Client: The target is thioredoxin from Sulfolobales: MKAKKLILVTSESHPSHKAFLKVTEDLSKELNIEKEIKIEDYSFLTDYGEKDDFGMPFLPQLLIQTEDGKIIPVLTQMPFNQKLQPDPEKGKEEALNKIKNIT

The starting antibody Fv is: VH: QVQLQQSGPRLVRPSQTLSLTCAISGDSINSVNVAWSWIRQSPSRGLEWLGRTLVGLGPSNDYAVSVKSRITVNPDTSRNQFTLQLNSVTPEDTALYYCARYFLPEGHFGAMFDYWGQGTLVTVSS VL: QSALTQPASVSGSPGQSITISCTGTSSDDEGFIFVSWYQQHPDKAPKVLLYEDPTLLSGVSSRFSGSKSGNTASLTISGLQAEDQADYHCSSRASSRQRVFGGGTKLTVL

Consultant: Every structure and every judgment about binding here comes from computation, not measurement.

Client: Numbering sequentially along each chain, what does light-chain D29E do?

Consultant: It is predicted to be neutral, so the baseline stays. Asp29 grazes target Ile72 and Lys98, while the longer Glu29 grazes target Glu50. Heavy-chain Arg52 also stops resting against target Phe54, at no evident cost.

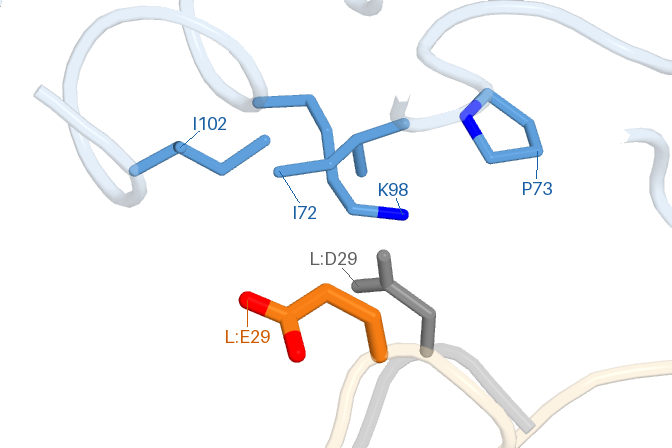
Light-chain D29E, with the old side chain gray, the new one orange, and target Ile72, Pro73, Lys98 and Ile102 blue. Here and below, any dashes link polar atoms that lie close in one sampled model; the discussion ignores those that don't recur across predictions.

Client: What about heavy-chain L104M with light-chain R99E?

Consultant: The pair comes out behind in the prediction. Leu104 lies against target Asp52 and Phe54, and Arg99 forms a salt bridge with target Asp53. The variant has no reliable pose. Glutamate might repel that aspartate, but neither swap is isolated.

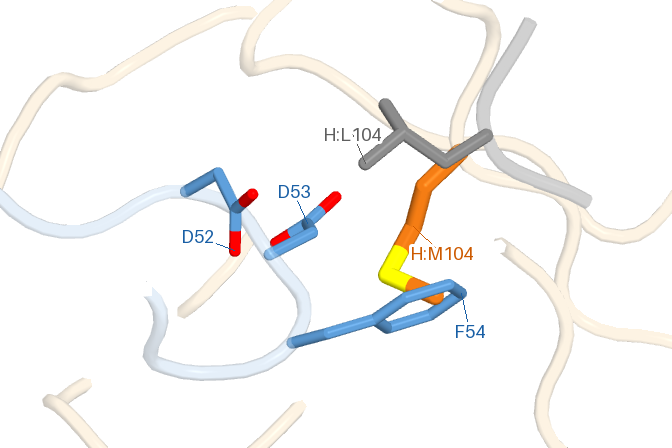
Heavy-chain L104M, overlaid on the baseline pose near target Asp52, Asp53 and Phe54.

Client: And heavy-chain V34W with light-chain R97Y?

Consultant: This is predicted to be deleterious. Both original residues skim target Phe54, and Arg97 also skims target Gly55. Aromatic rings may crowd that loop, though the new pose is too uncertain to tell.

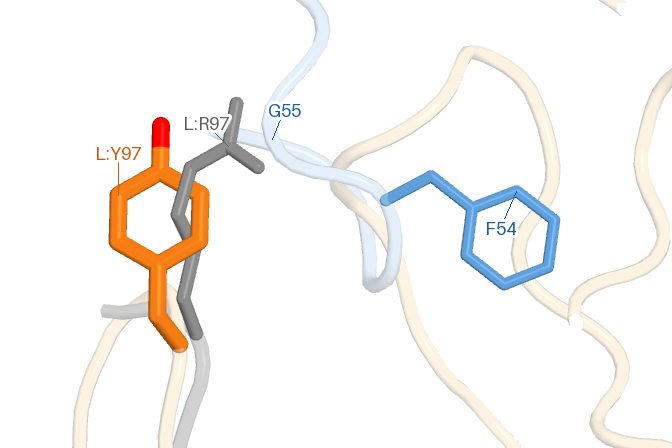
Light-chain R97Y, overlaid on the baseline pose near target Phe54 and Gly55.

Client: How does heavy-chain Y102S/A111T fare?

Consultant: It falls behind in the prediction. Tyr102 hydrogen-bonds to target Asp53 and touches target Phe54, while Ala111 sits against the same aspartate and bonds to it through its backbone. Without a dependable new pose, either swap could be responsible.

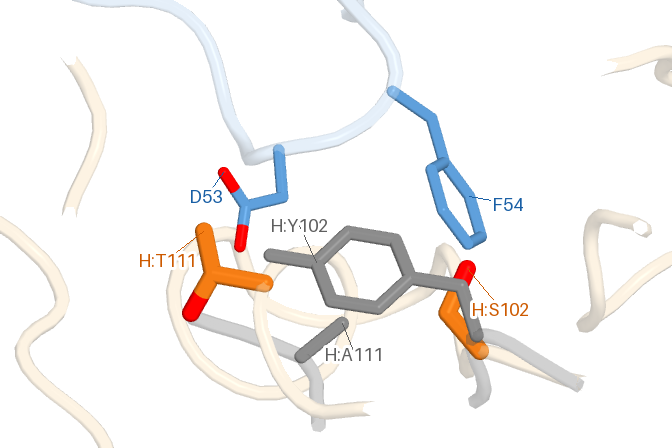
Heavy-chain Y102S/A111T, overlaid on the baseline pose near target Asp53 and Phe54.

Client: Heavy-chain Y102G with light-chain D29K?

Consultant: The predicted effect is deleterious, and the pose is uncertain. Glycine removes the side chain that meets target Asp53 and Phe54, while lysine reverses a charge at the interface's edge. Their effects cannot be separated here.

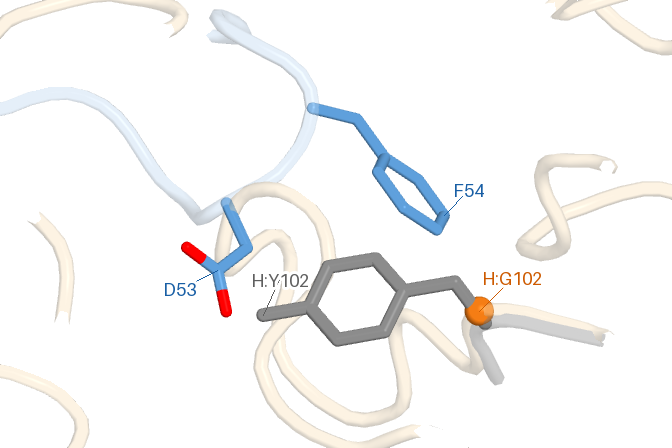
Heavy-chain Y102G, overlaid on the baseline pose near target Asp53 and Phe54.

Client: What does light-chain F34Y do?

Consultant: It comes out far ahead in the prediction and becomes the baseline. Phe34 rests against target Asp52 and Asp53. Tyr34 keeps those contacts, adds packing against target Lys51 and hydrogen-bonds to its backbone. The added hydroxyl probably supplies a polar anchor while preserving the ring's fit.

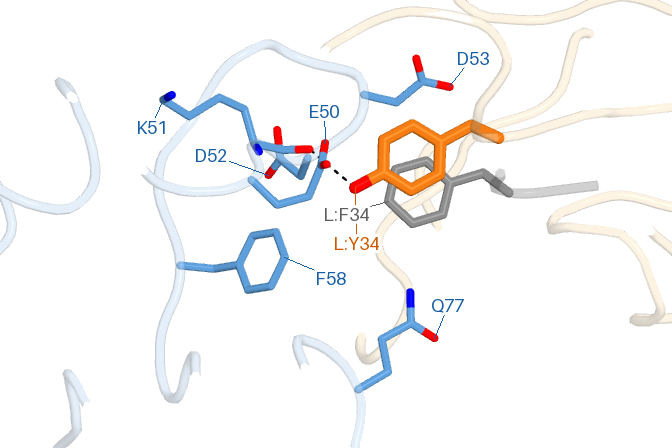
Light-chain F34Y among target Glu50, Lys51, Asp52, Asp53, Phe58 and Gln77.

Client: And heavy-chain A111T alone?

Consultant: It is predicted to be strongly deleterious. Ala111 nestles against target Asp53, and threonine's branched side chain may be too bulky to preserve the backbone hydrogen bond there. No reliable pose confirms this.

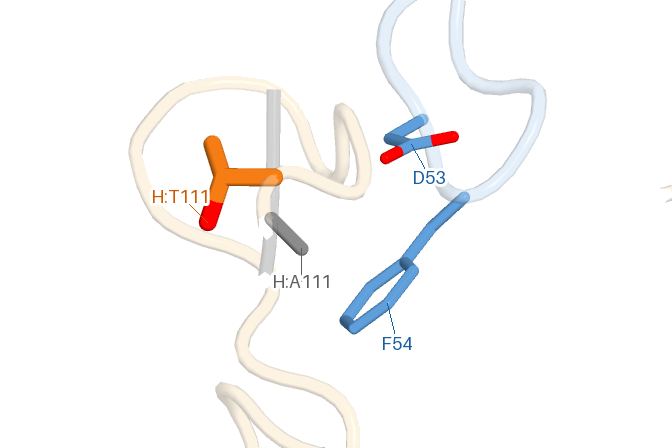
Heavy-chain A111T, overlaid on the baseline pose near target Asp53 and Phe54.

Client: Light-chain R99Y?

Consultant: The prediction puts it far behind. The new contacts are uncertain, but uncharged tyrosine cannot reproduce arginine's salt bridge to target Asp53, suggesting that positive charge matters here.

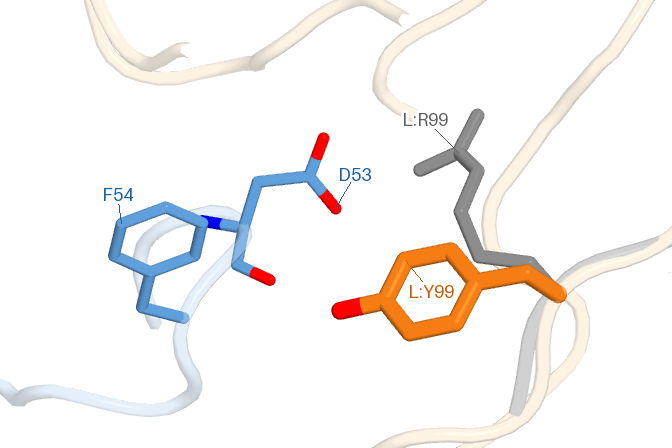
Light-chain R99Y, overlaid on the baseline pose near target Asp53 and Phe54.

Client: What about light-chain E30D/R99Y?

Consultant: This also comes out far behind in the prediction, with no trustworthy pose. Glu30 has no stable target contact, and shortening it does not make up for removing the arginine that pairs with target Asp53.

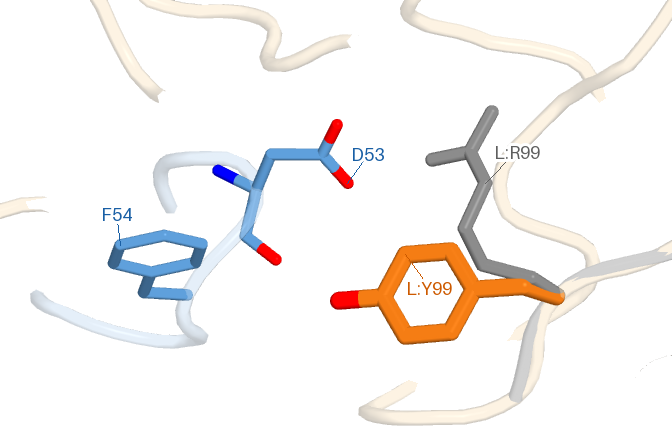
Light-chain R99Y from this pair, overlaid on the baseline pose near target Asp53 and Phe54.

Client: How does heavy-chain R52Y/Y102R compare?

Consultant: It is predicted to be strongly deleterious. Arg52 hydrogen-bonds to the backbone of target Asp53 and lies against target Phe54, and Tyr102 contacts both too. Exchanging their side chains may spoil that geometry, but the variant cannot be placed reliably.

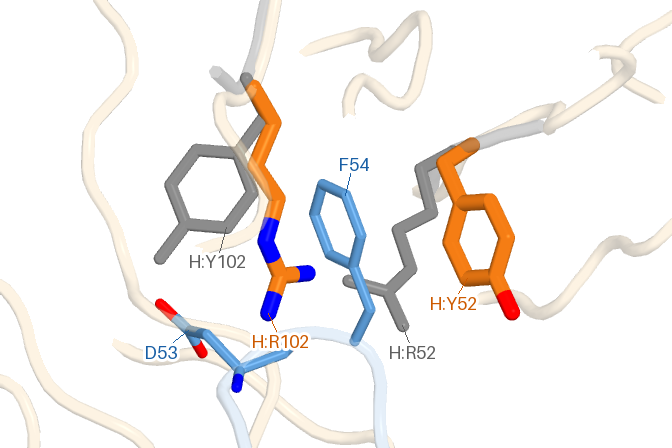
Heavy-chain R52Y/Y102R, overlaid on the baseline pose near target Asp53 and Phe54.

Client: And heavy-chain L54G/G110Y?

Consultant: That design lands far behind in the prediction. Gly54 loses leucine's contact with target Phe54. Where Gly110 only brushes target Asp53, Tyr110 presses against it and hydrogen-bonds to target Gln77.

The pose shifts: heavy-chain Ala35 and Leu57 leave target Phe54, and heavy-chain Arg52 loses its hydrogen bond. New contacts, including heavy-chain Val55 with target Phe54 and a salt bridge from light-chain Arg93 to target Asp53, apparently do not compensate.

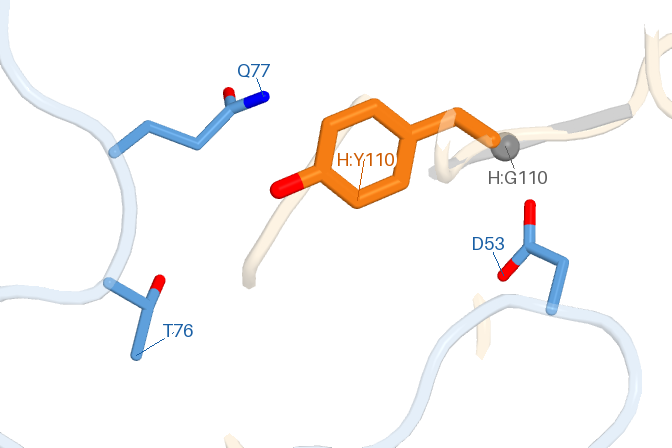
Heavy-chain G110Y near target Asp53, Thr76 and Gln77.

Client: Heavy-chain R52N/G110A?

Consultant: A strongly deleterious effect is predicted. Asn52 loses arginine's hold on target Asp53 and Phe54, perhaps for lack of reach, while Ala110, like glycine, only brushes the aspartate. The pose moves, and light-chain Tyr34 gives up its hydrogen bond and its packing against target Asp52 and Asp53, meeting target Gln77 instead.

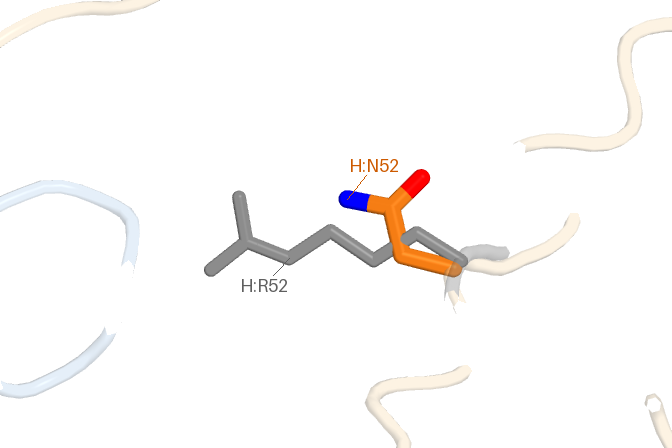
Heavy-chain R52N, with the old binder overlaid on the new pose and no target residue close enough to draw.

Client: What about heavy-chain R52L/F109R?

Consultant: It comes out behind in the prediction. Leu52 keeps none of arginine's contacts. Arg109 retains phenylalanine's backbone hydrogen bond with target Asp53 and its contact with target Phe58, but leaves target Asp52 and Gln77. Light-chain Arg93 also loses its salt bridge to target Glu50. Either swap may contribute.

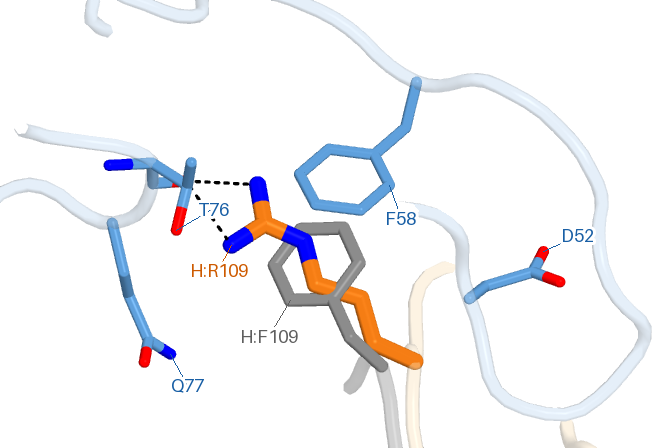
Heavy-chain F109R near target Asp52, Phe58, Thr76 and Gln77.

Client: And light-chain S96V?

Consultant: It is predicted to be beneficial and joins light-chain F34Y in the baseline. Ser96 has no lasting target contact, whereas Val96 rests against target Lys51, plausibly suiting the nonpolar stretch of that side chain. Neighboring light-chain Arg97 gains a hydrogen bond to the backbone of target Phe54.

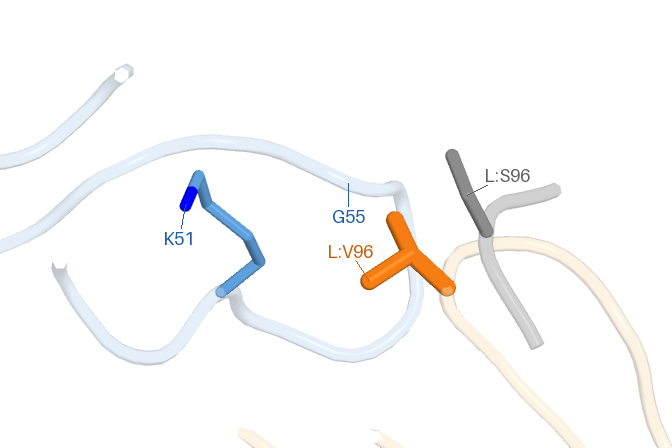
Light-chain S96V near target Lys51 and Gly55.

Client: How does heavy-chain R52M fare?

Consultant: The prediction places it behind. Methionine's side chain cannot donate arginine's hydrogen bond to the backbone of target Asp53, and it also loses contact with target Phe54. Light-chain Val96 leaves target Lys51 too. A long side chain alone seems insufficient.

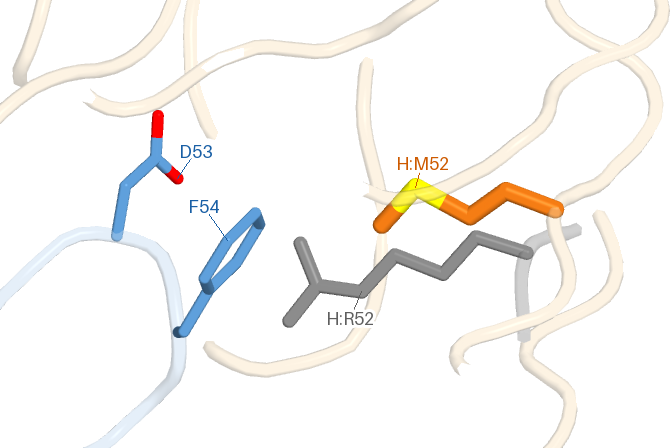
Heavy-chain R52M near target Asp53 and Phe54.

Client: Heavy-chain Y102G by itself?

Consultant: It is predicted to be strongly deleterious, with no dependable pose. Glycine leaves no side chain to meet target Asp53 or Phe54, and it may also make the CDR-H3 loop too flexible.

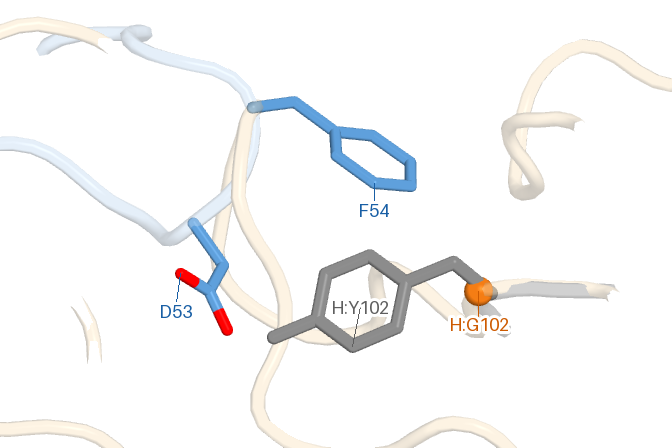
Heavy-chain Y102G alone, overlaid on the baseline pose near target Asp53 and Phe54.

Client: And heavy-chain F109R with light-chain P54S?

Consultant: This design trails the baseline in the prediction. Arg109 keeps the backbone hydrogen bond with target Asp53 and still meets target Asp52 and Phe58, but leaves target Gln77. Neither proline nor serine at light-chain position 54 has a lasting target contact.

Light-chain Tyr34 and Arg93 each gain a hydrogen bond, but Arg93 loses its salt bridge to target Glu50, and light-chain Val96 leaves target Lys51. Both designs with F109R lose that bridge, which casts suspicion on the swap without isolating it.

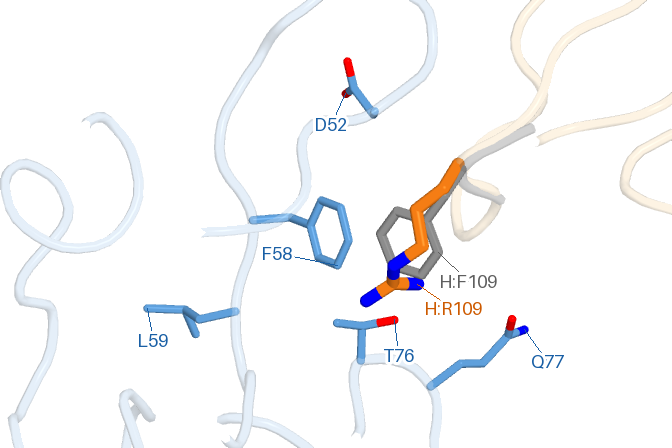
Heavy-chain F109R near target Asp52, Phe58, Leu59, Thr76 and Gln77.

Client: What about heavy-chain Y102A with light-chain I33K?

Consultant: The pair comes out ahead in the prediction, and both swaps are kept. Ala102 loses tyrosine's contacts with target Asp53, including the hydrogen bond, but still touches target Phe54. Lys33 lies against target Glu50 as isoleucine does, and its charge may help, though no salt bridge appears.

Heavy-chain Leu104 and Ala111 gain packing against target Asp52 and Phe54, respectively, and light-chain Arg97 against target Gly55. Alanine may preserve a loop shape that glycine cannot, but neither swap can take the credit alone.

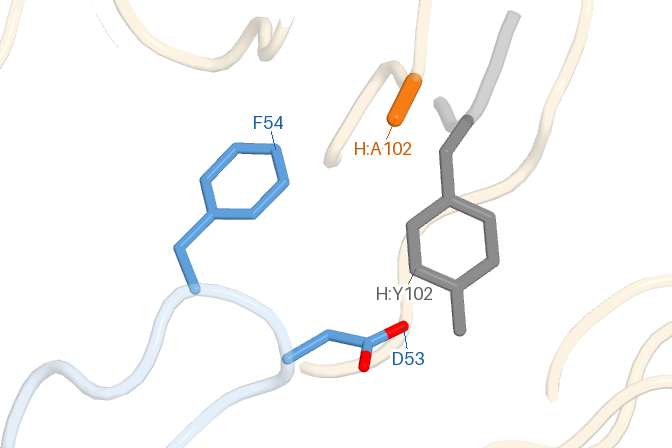
Heavy-chain Y102A near target Asp53 and Phe54.

Client: Which design is best overall?

Consultant: That last one, which comes out far ahead of the start in the prediction and has a confidently modelled interface. It carries heavy-chain Y102A and light-chain I33K/F34Y/S96V.

Its sequence is: VH: QVQLQQSGPRLVRPSQTLSLTCAISGDSINSVNVAWSWIRQSPSRGLEWLGRTLVGLGPSNDYAVSVKSRITVNPDTSRNQFTLQLNSVTPEDTALYYCARAFLPEGHFGAMFDYWGQGTLVTVSS VL: QSALTQPASVSGSPGQSITISCTGTSSDDEGFKYVSWYQQHPDKAPKVLLYEDPTLLSGVSSRFSGSKSGNTASLTISGLQAEDQADYHCSSRASVRQRVFGGGTKLTVL

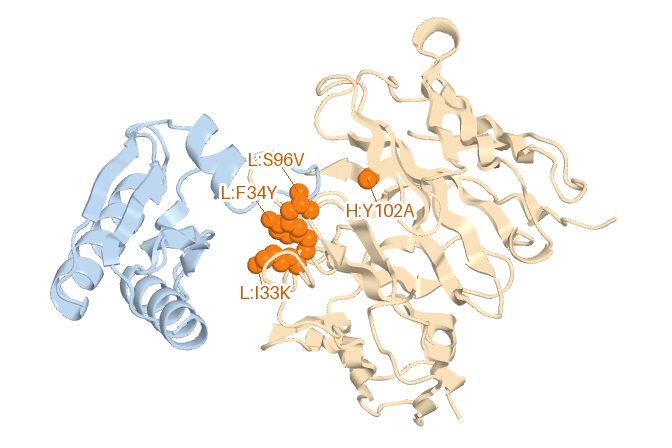
The whole final complex, with the target pale blue, the binder pale orange and the side chains that differ from the start as orange spheres.

Client: What does this target want from a binder?

Consultant: The predictions favor a close fit around the target loop from Glu50 to Gly55. Target Asp53 is held by a salt bridge from light-chain Arg99 and by hydrogen bonds from heavy-chain Arg52 and the backbones of heavy-chain Phe109 and Ala111. Target Phe54 suits nonpolar neighbors: heavy-chain Ala35, Leu54, Leu57, Ala102, Leu104 and Ala111.

On the light chain, they favor tyrosine at 34 and valine at 96 against target Lys51, with Arg93 pairing with target Glu50. Light-chain Lys33 is supported only together with heavy-chain Ala102.

They disfavor replacing heavy-chain Arg52 or light-chain Arg99, enlarging heavy-chain Ala111 to threonine, and putting glycine at heavy-chain 102. Replacing heavy-chain Phe109 or Gly110 also looks risky, though that evidence comes only from paired swaps.